A binder for this site on a bacterial family 2 AP endonuclease must complement a surface built mostly of loops, where acidic and basic side chains lie among hydrophobic ones and exposed backbone. Any polar group it covers gives up water and needs a partner in return. The binder examined here is a 124-residue nanobody. Its structures and binding outcomes are all computational predictions, with no experimental measurement behind them.

The target sequence is MPKFAANLSMMFNELPFLDRFAAAADAGFNAVEFLFPYDYPADLLAEKLRQHGLQQVLFNTAPGDVGAGEWGLAALPGRQQDARADIDRALSYALALDCPNVHVMAGVVPPGEDAQRYRDTFIDNLRYAADTYAKHGVKVMIEALSPQVKPNYLFSSQHQAAALQAEIDRANVFIQFDFFHAQLVDGNISGLIASLAGRYGHIQIASVPDRHEPDSGELDYGWLFERLDQQGYQGWIGCEYKPRGETRAGLAWVTPYL

The starting nanobody sequence is QVQLQESGGGLVQPGGSLRLSCAASGFTFSEYAMSWVRQAPGEGREWVSDIDGDGGFPFYADSVKGRFTIARDNVKNTLYLLMDSLKSDDTAVYYCARPKGPALFESISVLAHWGQGTQVTVSS

In silico complex, binder last:
Amino acid sequence: MPKFAANLSMMFNELPFLDRFAAAADAGFNAVEFLFPYDYPADLLAEKLRQHGLQQVLFNTAPGDVGAGEWGLAALPGRQQDARADIDRALSYALALDCPNVHVMAGVVPPGEDAQRYRDTFIDNLRYAADTYAKHGVKVMIEALSPQVKPNYLFSSQHQAAALQAEIDRANVFIQFDFFHAQLVDGNISGLIASLAGRYGHIQIASVPDRHEPDSGELDYGWLFERLDQQGYQGWIGCEYKPRGETRAGLAWVTPYL
Amino acid sequence: QVQLQESGGGLVQPGGSLRLSCAASGFTFSEYAMSWVRQAPGEGREWVSDIDGDGGFPFYADSVKGRFTIARDNVKNTLYLLMDSLKSDDTAVYYCARPKGPALFESISVLAHWGQGTQVTVSS
């Protein structure tokens, strides 16, 4: 049986953020994820999780100077000190929230820059993150982003993510396999489920192409969930989509699994 | 009082780039989705882009996909529109807007708070 986490950055977003924990629990979720916790004290978020019986399953390192076009620091040459400060900060939040997974965000390669330098920088910083997190049993996630959503991101395909994972060469580094991005770039999602088995540690879902509830669009999610069960996937599936209306009104698809 | 103030517009040649900024105040910025909307001379308002409160989920009109990037900095309470490969058709007044409630609902009709706009002119 697949296990679902509500992404609180997108789901229940008709409510203020701190009220979304209760809403997810009331809807039947036992797990949540979100992008960035850094606007809130970690102990406040931990109390929300405890109060509502929720497990935090994933969040990201900080995104950098977004006004300058940054989206992740770990791939940026000359930014090692900043990137590792963000990696360390994310670990402190992961421990406070009892969160087993942190997505260490790579970064954008500006046009004209040497993509290999960025890739080498990412590998070095990911080895640091992996070694630091392993001492605490925390896994590092890496995620390919489609250029339709984040132009010039360091890597966009699951094949690139797999190559990076192998080169980083650390046992606690896993692919964050986002089916929305993978369908826009790779396709053949069932083939990737099988060929990457054991290499991904977190999955995210949304309808394609519209990024709404996974009960419509070009992917047959009921069929894909059966493929994940057949592969023995034991991790979480993050519901990372824009509700077409009020979140709760669109949850018929997930109710049988909660 | 919700206040939105755009800046960064100007005259640019075709193929050029601009960065628009929108300073937000009077509300908890990170709790709200934000939008860019533009209005060309003699035209109705055209939705350009939306972004969620955390800044991870951008959505774009087909006319700007691949050329424009929406971003937000929740520390600085600022919304951005990074525009590349500008065309004459991009000439418009660009407005920063916030919906009535926190959520994104792919509809310009939910936008309740508007800035004054900043002019972008693309001509040789």

Numbering is sequential along each chain and follows no antibody scheme. Each substitution is made in the working design, the best variant up to that point, and compared with it.

## Design 1: A103Y

Set against the starting design, A103Y is predicted to bind far more weakly. Ala103 in CDR3 rests against target Asn13 and Glu14, whereas the tyrosine variant cannot be placed reliably. There may be too little room for a ring, and alanine stays.

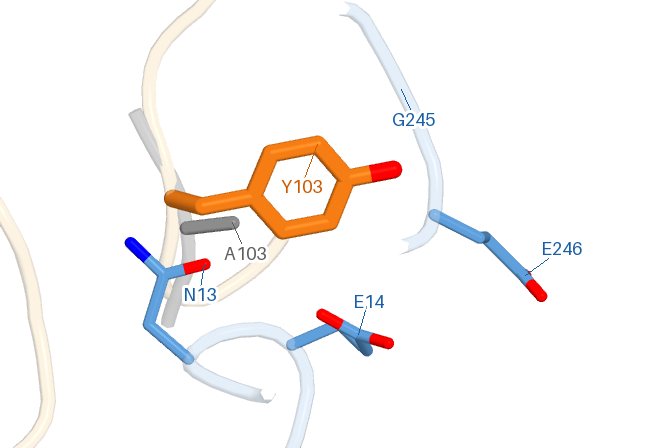
A103Y near target Asn13, Glu14 and Gly245, with the old side chain gray, the new one orange and target residues blue. In every panel, a dashed line is a polar contact in that particular model; the description keeps to bonds found in a majority of the models.

## Design 2: E31D

E31D performs on par with the working design in the predictions. Glu31 in CDR1 lies against target Pro16. The shorter aspartate keeps that contact, hydrogen-bonds to the backbone of target Phe17, and bonds through its own backbone to target Arg20. These bonds may only repay the cost of displacing water, and the substitution is not kept.

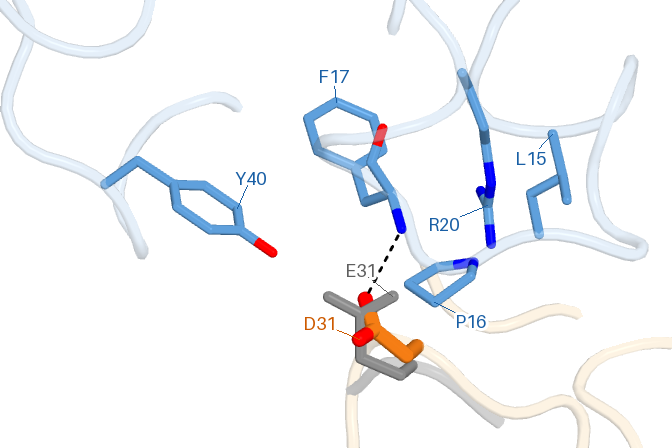
E31D near target Pro16, Phe17 and Arg20.

## Design 3: F57Q

Examined computationally, F57Q looks like a large step down. Phe57 in CDR2 sits among target Ser9, Met10, Leu35, Arg211 and Glu240, and with glutamine no dependable binding mode emerges. A flexible, polar amide probably cannot replace the ring's broad packing surface, so phenylalanine remains.

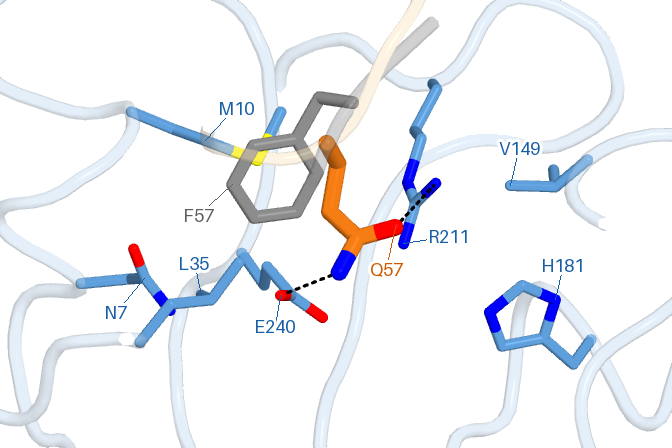
F57Q amid target Met10, Leu35, Arg211 and Glu240.

## Design 4: F57W

The effect of F57W is to reduce predicted binding sharply. Tryptophan preserves aromatic character, yet the phenylalanine's fit around target Met10 and Leu35 gives way to an uncertain complex. The pocket seems to limit ring size or shape, and the working design is unchanged.

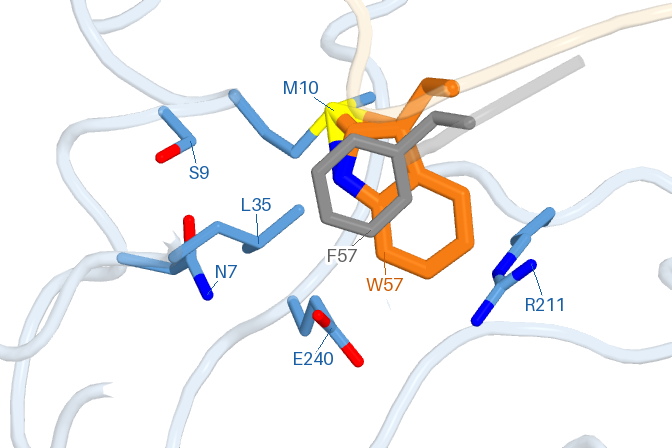
F57W amid target Ser9, Met10, Leu35, Arg211 and Glu240.

## Design 5: D50S

For D50S versus the working design, the computed verdict is worse. Asp50 in CDR2 only grazes target Lys242, and the serine variant has no well-defined placement. Longer-range charge attraction may matter, but so faint a contact does not explain the result. Aspartate is retained.

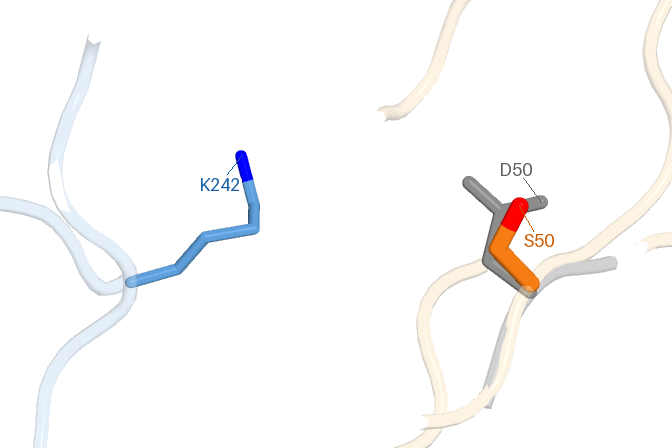
D50S near target Lys242.

## Design 6: F105R

Compared with the working design, F105R shows superior predicted binding. Phe105 in CDR3 contacts only target Gly245. Arginine forms a salt bridge with target Glu14, hydrogen-bonds to Asn13 and the backbone of Pro243 and Gly245, and lies along Pro243, Arg244 and Gly245. Its guanidinium group appears to supply the donors this polar patch can accept, which a phenyl ring lacks. F105R is carried forward.

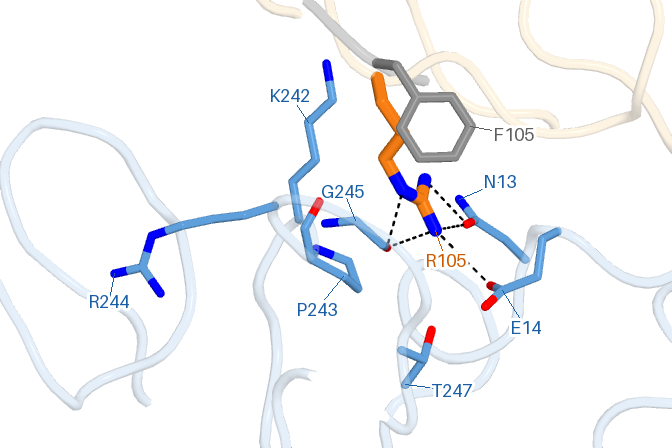
F105R among target Asn13, Glu14, Pro243, Arg244 and Gly245.

## Design 7: P102R

P102R performs better than the working design in modelled binding. Pro102 in CDR3 touches target Glu14, while arginine extends across Glu14, Leu15 and Pro16. Binder Arg105 also gains a hydrogen bond to target Thr247. No new salt bridge appears, so the benefit may come from wider coverage, a freer backbone or general charge attraction. P102R joins the working design.

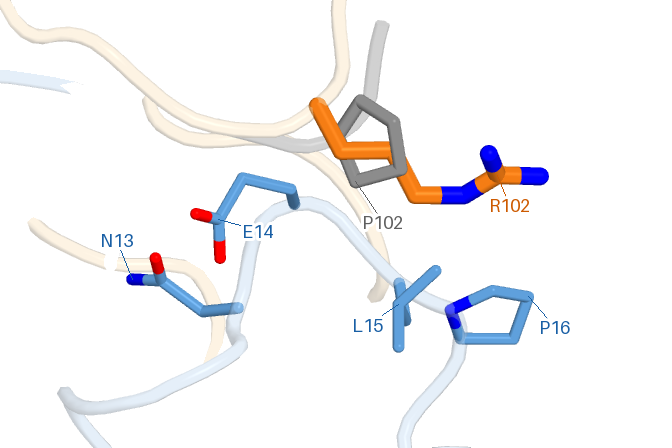
P102R alongside target Glu14, Leu15 and Pro16.

## Design 8: D54S

In silico, D54S looks like an upgrade. Asp54 in CDR2 touches and hydrogen-bonds to target Ser9, whereas serine only brushes Ser9, Leu35 and Phe36. Binder Asp52 now meets target Met10, and binder Arg105 loses its bond to target Thr247. These contacts do not clearly explain the gain, although removing a charge beside hydrophobic residues may lower the cost of desolvation. D54S is adopted.

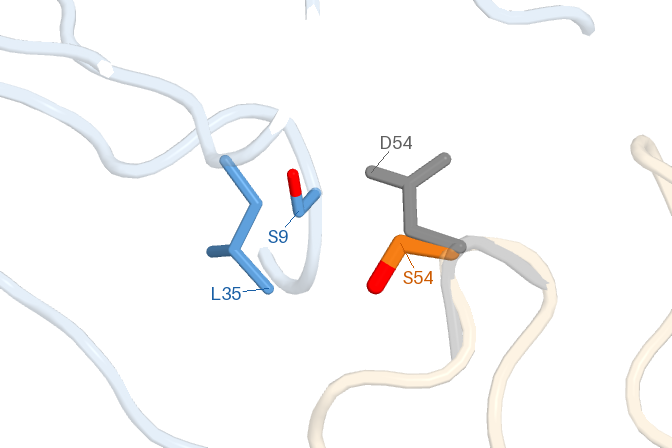
D54S near target Ser9 and Leu35.

## Design 9: R102K

R102K reduces predicted binding relative to the working design. Lysine keeps the charge and covers the same target residues, Glu14 to Pro16. Binder Leu104 and Glu106 gain contacts with target Lys242, but binder Arg105 loses its bonds to target Asn13, Glu14 and Pro243. Arg102 may therefore help hold CDR3 in position, and it stays.

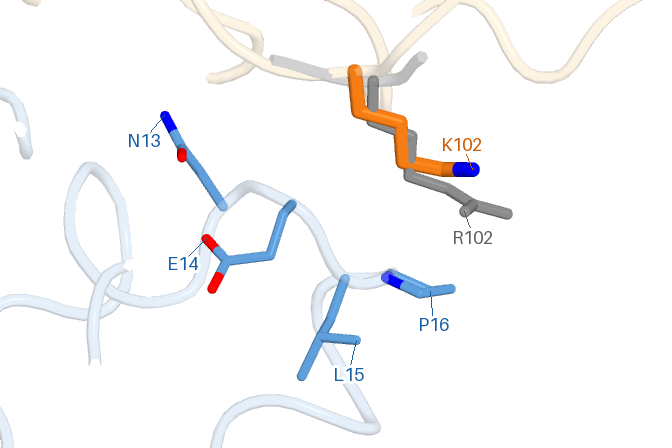
R102K alongside target Glu14, Leu15 and Pro16.

## Design 10: G55R

For G55R, the computed comparison comes out far worse. Gly55 in CDR2 skims target Trp71, while arginine leans on Phe36. Binder Ser54 and Phe59 gain contacts, but binder Glu31, Asp52 and Pro58 part from target Pro16, Met10 and Val149, respectively. Such scattered losses suggest that accommodating the side chain shifts the nanobody. Glycine is kept.

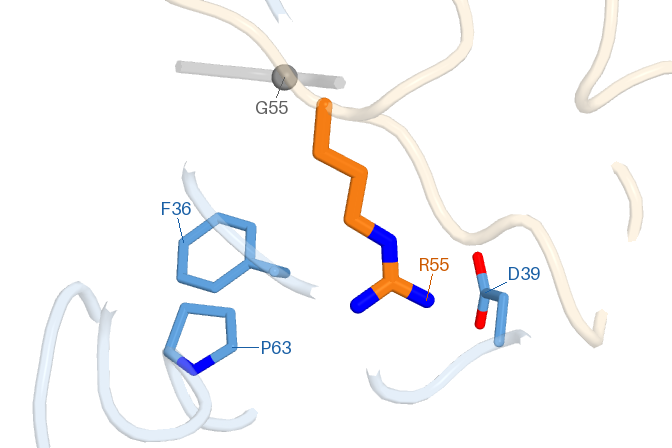
G55R near target Phe36, Asp39 and Pro63.

## Design 11: R102W

Set beside the working design, R102W is markedly inferior in predicted binding. Tryptophan still spans target Glu14 to Pro16, and binder Phe59 and Glu106 gain contacts. However, binder Glu31 leaves target Pro16, framework Ala71 leaves target Val66, and binder Arg105 loses its bond to target Pro243. The rigid indole may fit only by disturbing the wider interface, and it is not adopted.

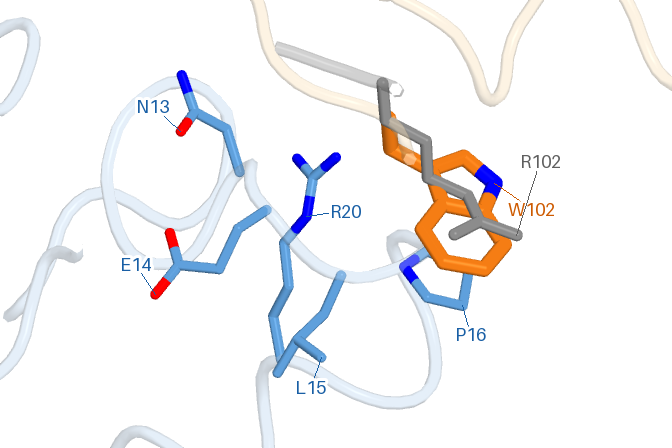
R102W alongside target Glu14, Leu15, Pro16 and Arg20.

## Design 12: R105K

R105K is predicted to perform worse than the working design. Arginine's hydrogen bonds and its salt bridge to target Glu14 disappear, leaving lysine in glancing contact with target Lys242, Arg244 and Gly245. Binder Ala103 also leaves target Asn13, although binder Glu106 pairs with target Lys242. Charge alone seems insufficient without the branched guanidinium, so arginine remains.

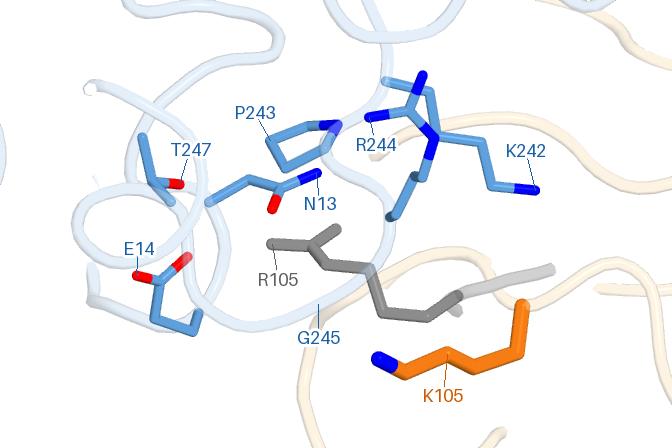
R105K among target Asn13, Glu14 and Lys242 to Gly245.

## Design 13: E106H

Checked by computation, E106H appears to be a severe downgrade. Glu106 in CDR3 lightly contacts target His212 and Arg244, while histidine rests on Lys242 and hydrogen-bonds to it. Binder Glu31 and Leu104 gain contacts too, but Arg105 loses its bonds to target Asn13, Glu14 and Pro243. That disruption, perhaps with the loss of negative charge near basic residues, probably outweighs the gains. Glutamate stays.

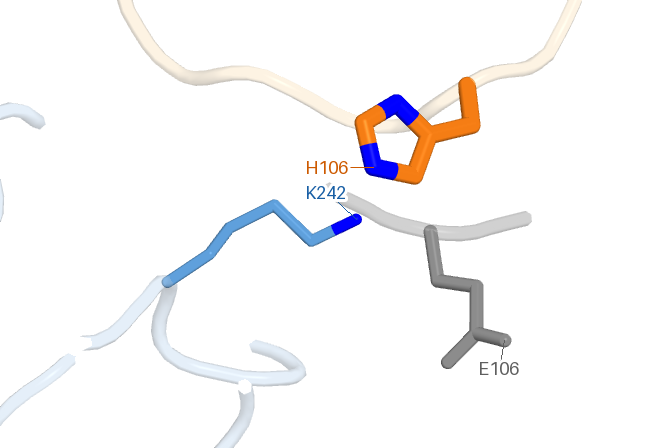
E106H near target Lys242, with the old binder laid onto the new pose.

## Design 14: I108T

I108T does essentially nothing to predicted binding. Ile108 in CDR3 just reaches target Gly245, and the smaller, polar threonine makes no lasting contact. Binder Arg105 loses its bond to target Pro243 and its contact with Arg244, which suggests that this part of its network is dispensable. The substitution is not carried forward.

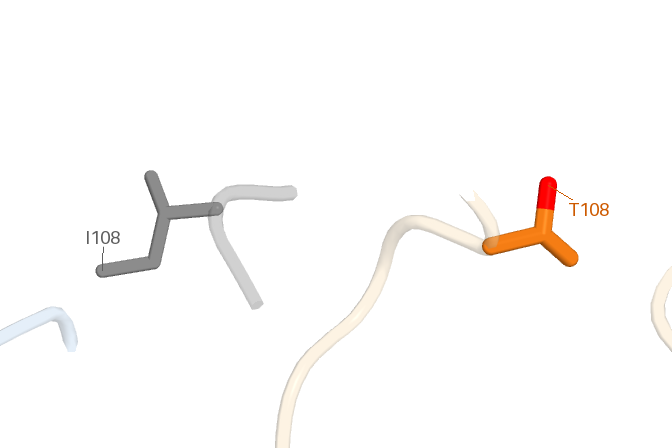
I108T, with the old binder laid onto the new pose and no target residue close enough to draw.

## Design 15: L104Y

With the working design as reference, L104Y is computed to be worse. Leu104 in CDR3 grazes target Lys242, and tyrosine presses against it. Binder Glu31, Phe57 and Glu106 gain contacts, but binder Ala103 and Arg105 lose theirs with target Asn13, and binder Asp52 leaves target Met10. The larger ring may draw CDR3 away from Asn13. Leucine is retained.

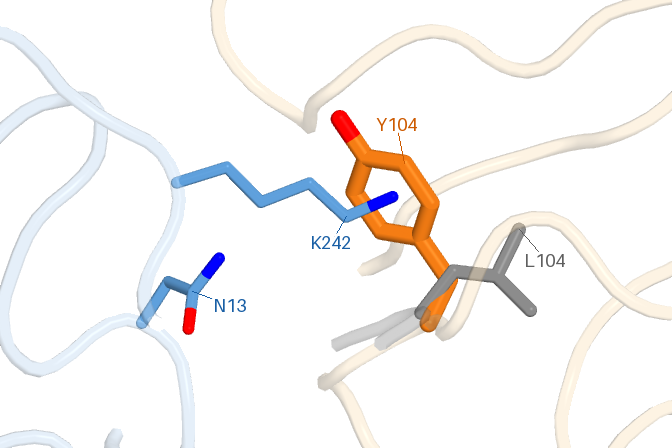
L104Y near target Asn13 and Lys242.

## Design 16: F57Y

Weighed against the working design, F57Y is indistinguishable in predicted binding. Tyrosine preserves the ring's contacts, adds target Ser9, and hydrogen-bonds to target Asn7 and Glu240, while binder Asp52 loses target Met10. The new bonds plausibly just offset the cost of burying a hydroxyl. Phenylalanine stays.

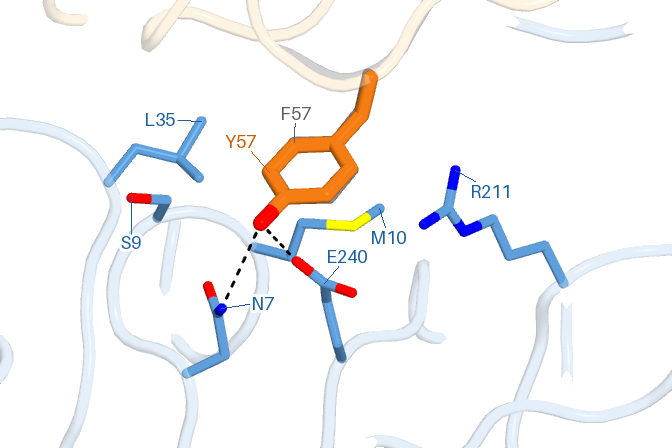
F57Y amid target Asn7, Ser9, Met10, Leu35, Arg211 and Glu240.

## Design 17: G55F

G55F fares far worse than the working design in the predictions. Where glycine scarcely reaches target Trp71, phenylalanine lies against both Phe36 and Trp71. Binder Asp52 and Arg105, however, lose packing with target Met10 and Pro243, respectively. As with arginine here, the bulk or the loss of glycine's backbone freedom may distort CDR2. Glycine remains.

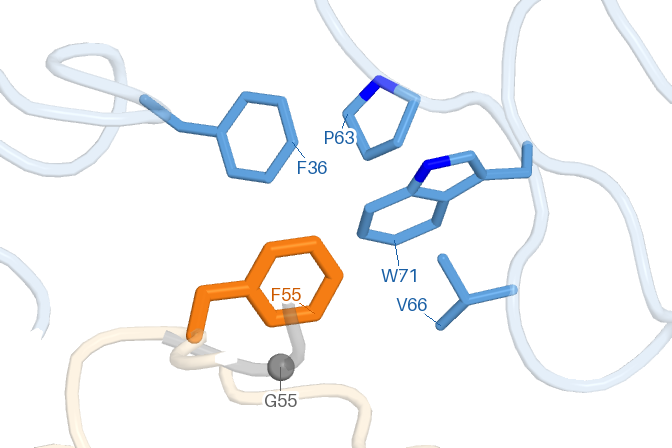
G55F near target Phe36, Pro63, Val66 and Trp71.

## The resulting interface

The best design overall is Design 8, which combines D54S, P102R and F105R and is predicted to bind far better than the start, with a confidently modelled interface.

Its sequence is QVQLQESGGGLVQPGGSLRLSCAASGFTFSEYAMSWVRQAPGEGREWVSDIDGSGGFPFYADSVKGRFTIARDNVKNTLYLLMDSLKSDDTAVYYCARPKGRALRESISVLAHWGQGTQVTVSS

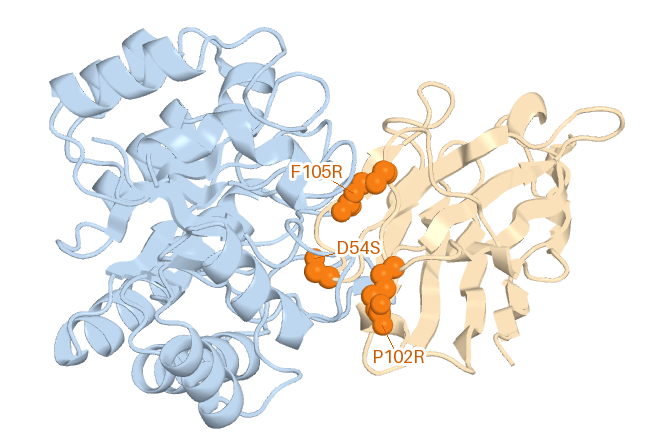
The final complex, with the target pale blue, the binder pale orange and side chains that differ from the start as orange spheres.

The predictions favor an interface carried by an aromatic anchor in CDR2 and a polar anchor in CDR3. Binder position 57 suits a single ring, phenylalanine or tyrosine, among target Met10, Leu35, Arg211 and Glu240. Position 105 suits arginine, which links target Asn13 and Glu14 to the loop around Gly245. Arginine is also preferred at 102, along target Glu14 to Pro16, and lysine is a poorer substitute at both positions. Binder Glu31, Pro58 and Phe59 add surrounding contacts, while framework Arg19, Ala71 and Tyr80 meet target Val66 and Gly67.

Around these anchors, the predictions favor small binder residues, namely Ser54, Gly55 and Ala103, together with retention of Asp50, Leu104 and Glu106. They disfavor bulk at 55 and 103, tryptophan at 57 and 102, and glutamine at 57. Added local contacts do not by themselves improve predicted binding, and those that cost binder Arg105 its hold on target Asn13 or Glu14 are best avoided.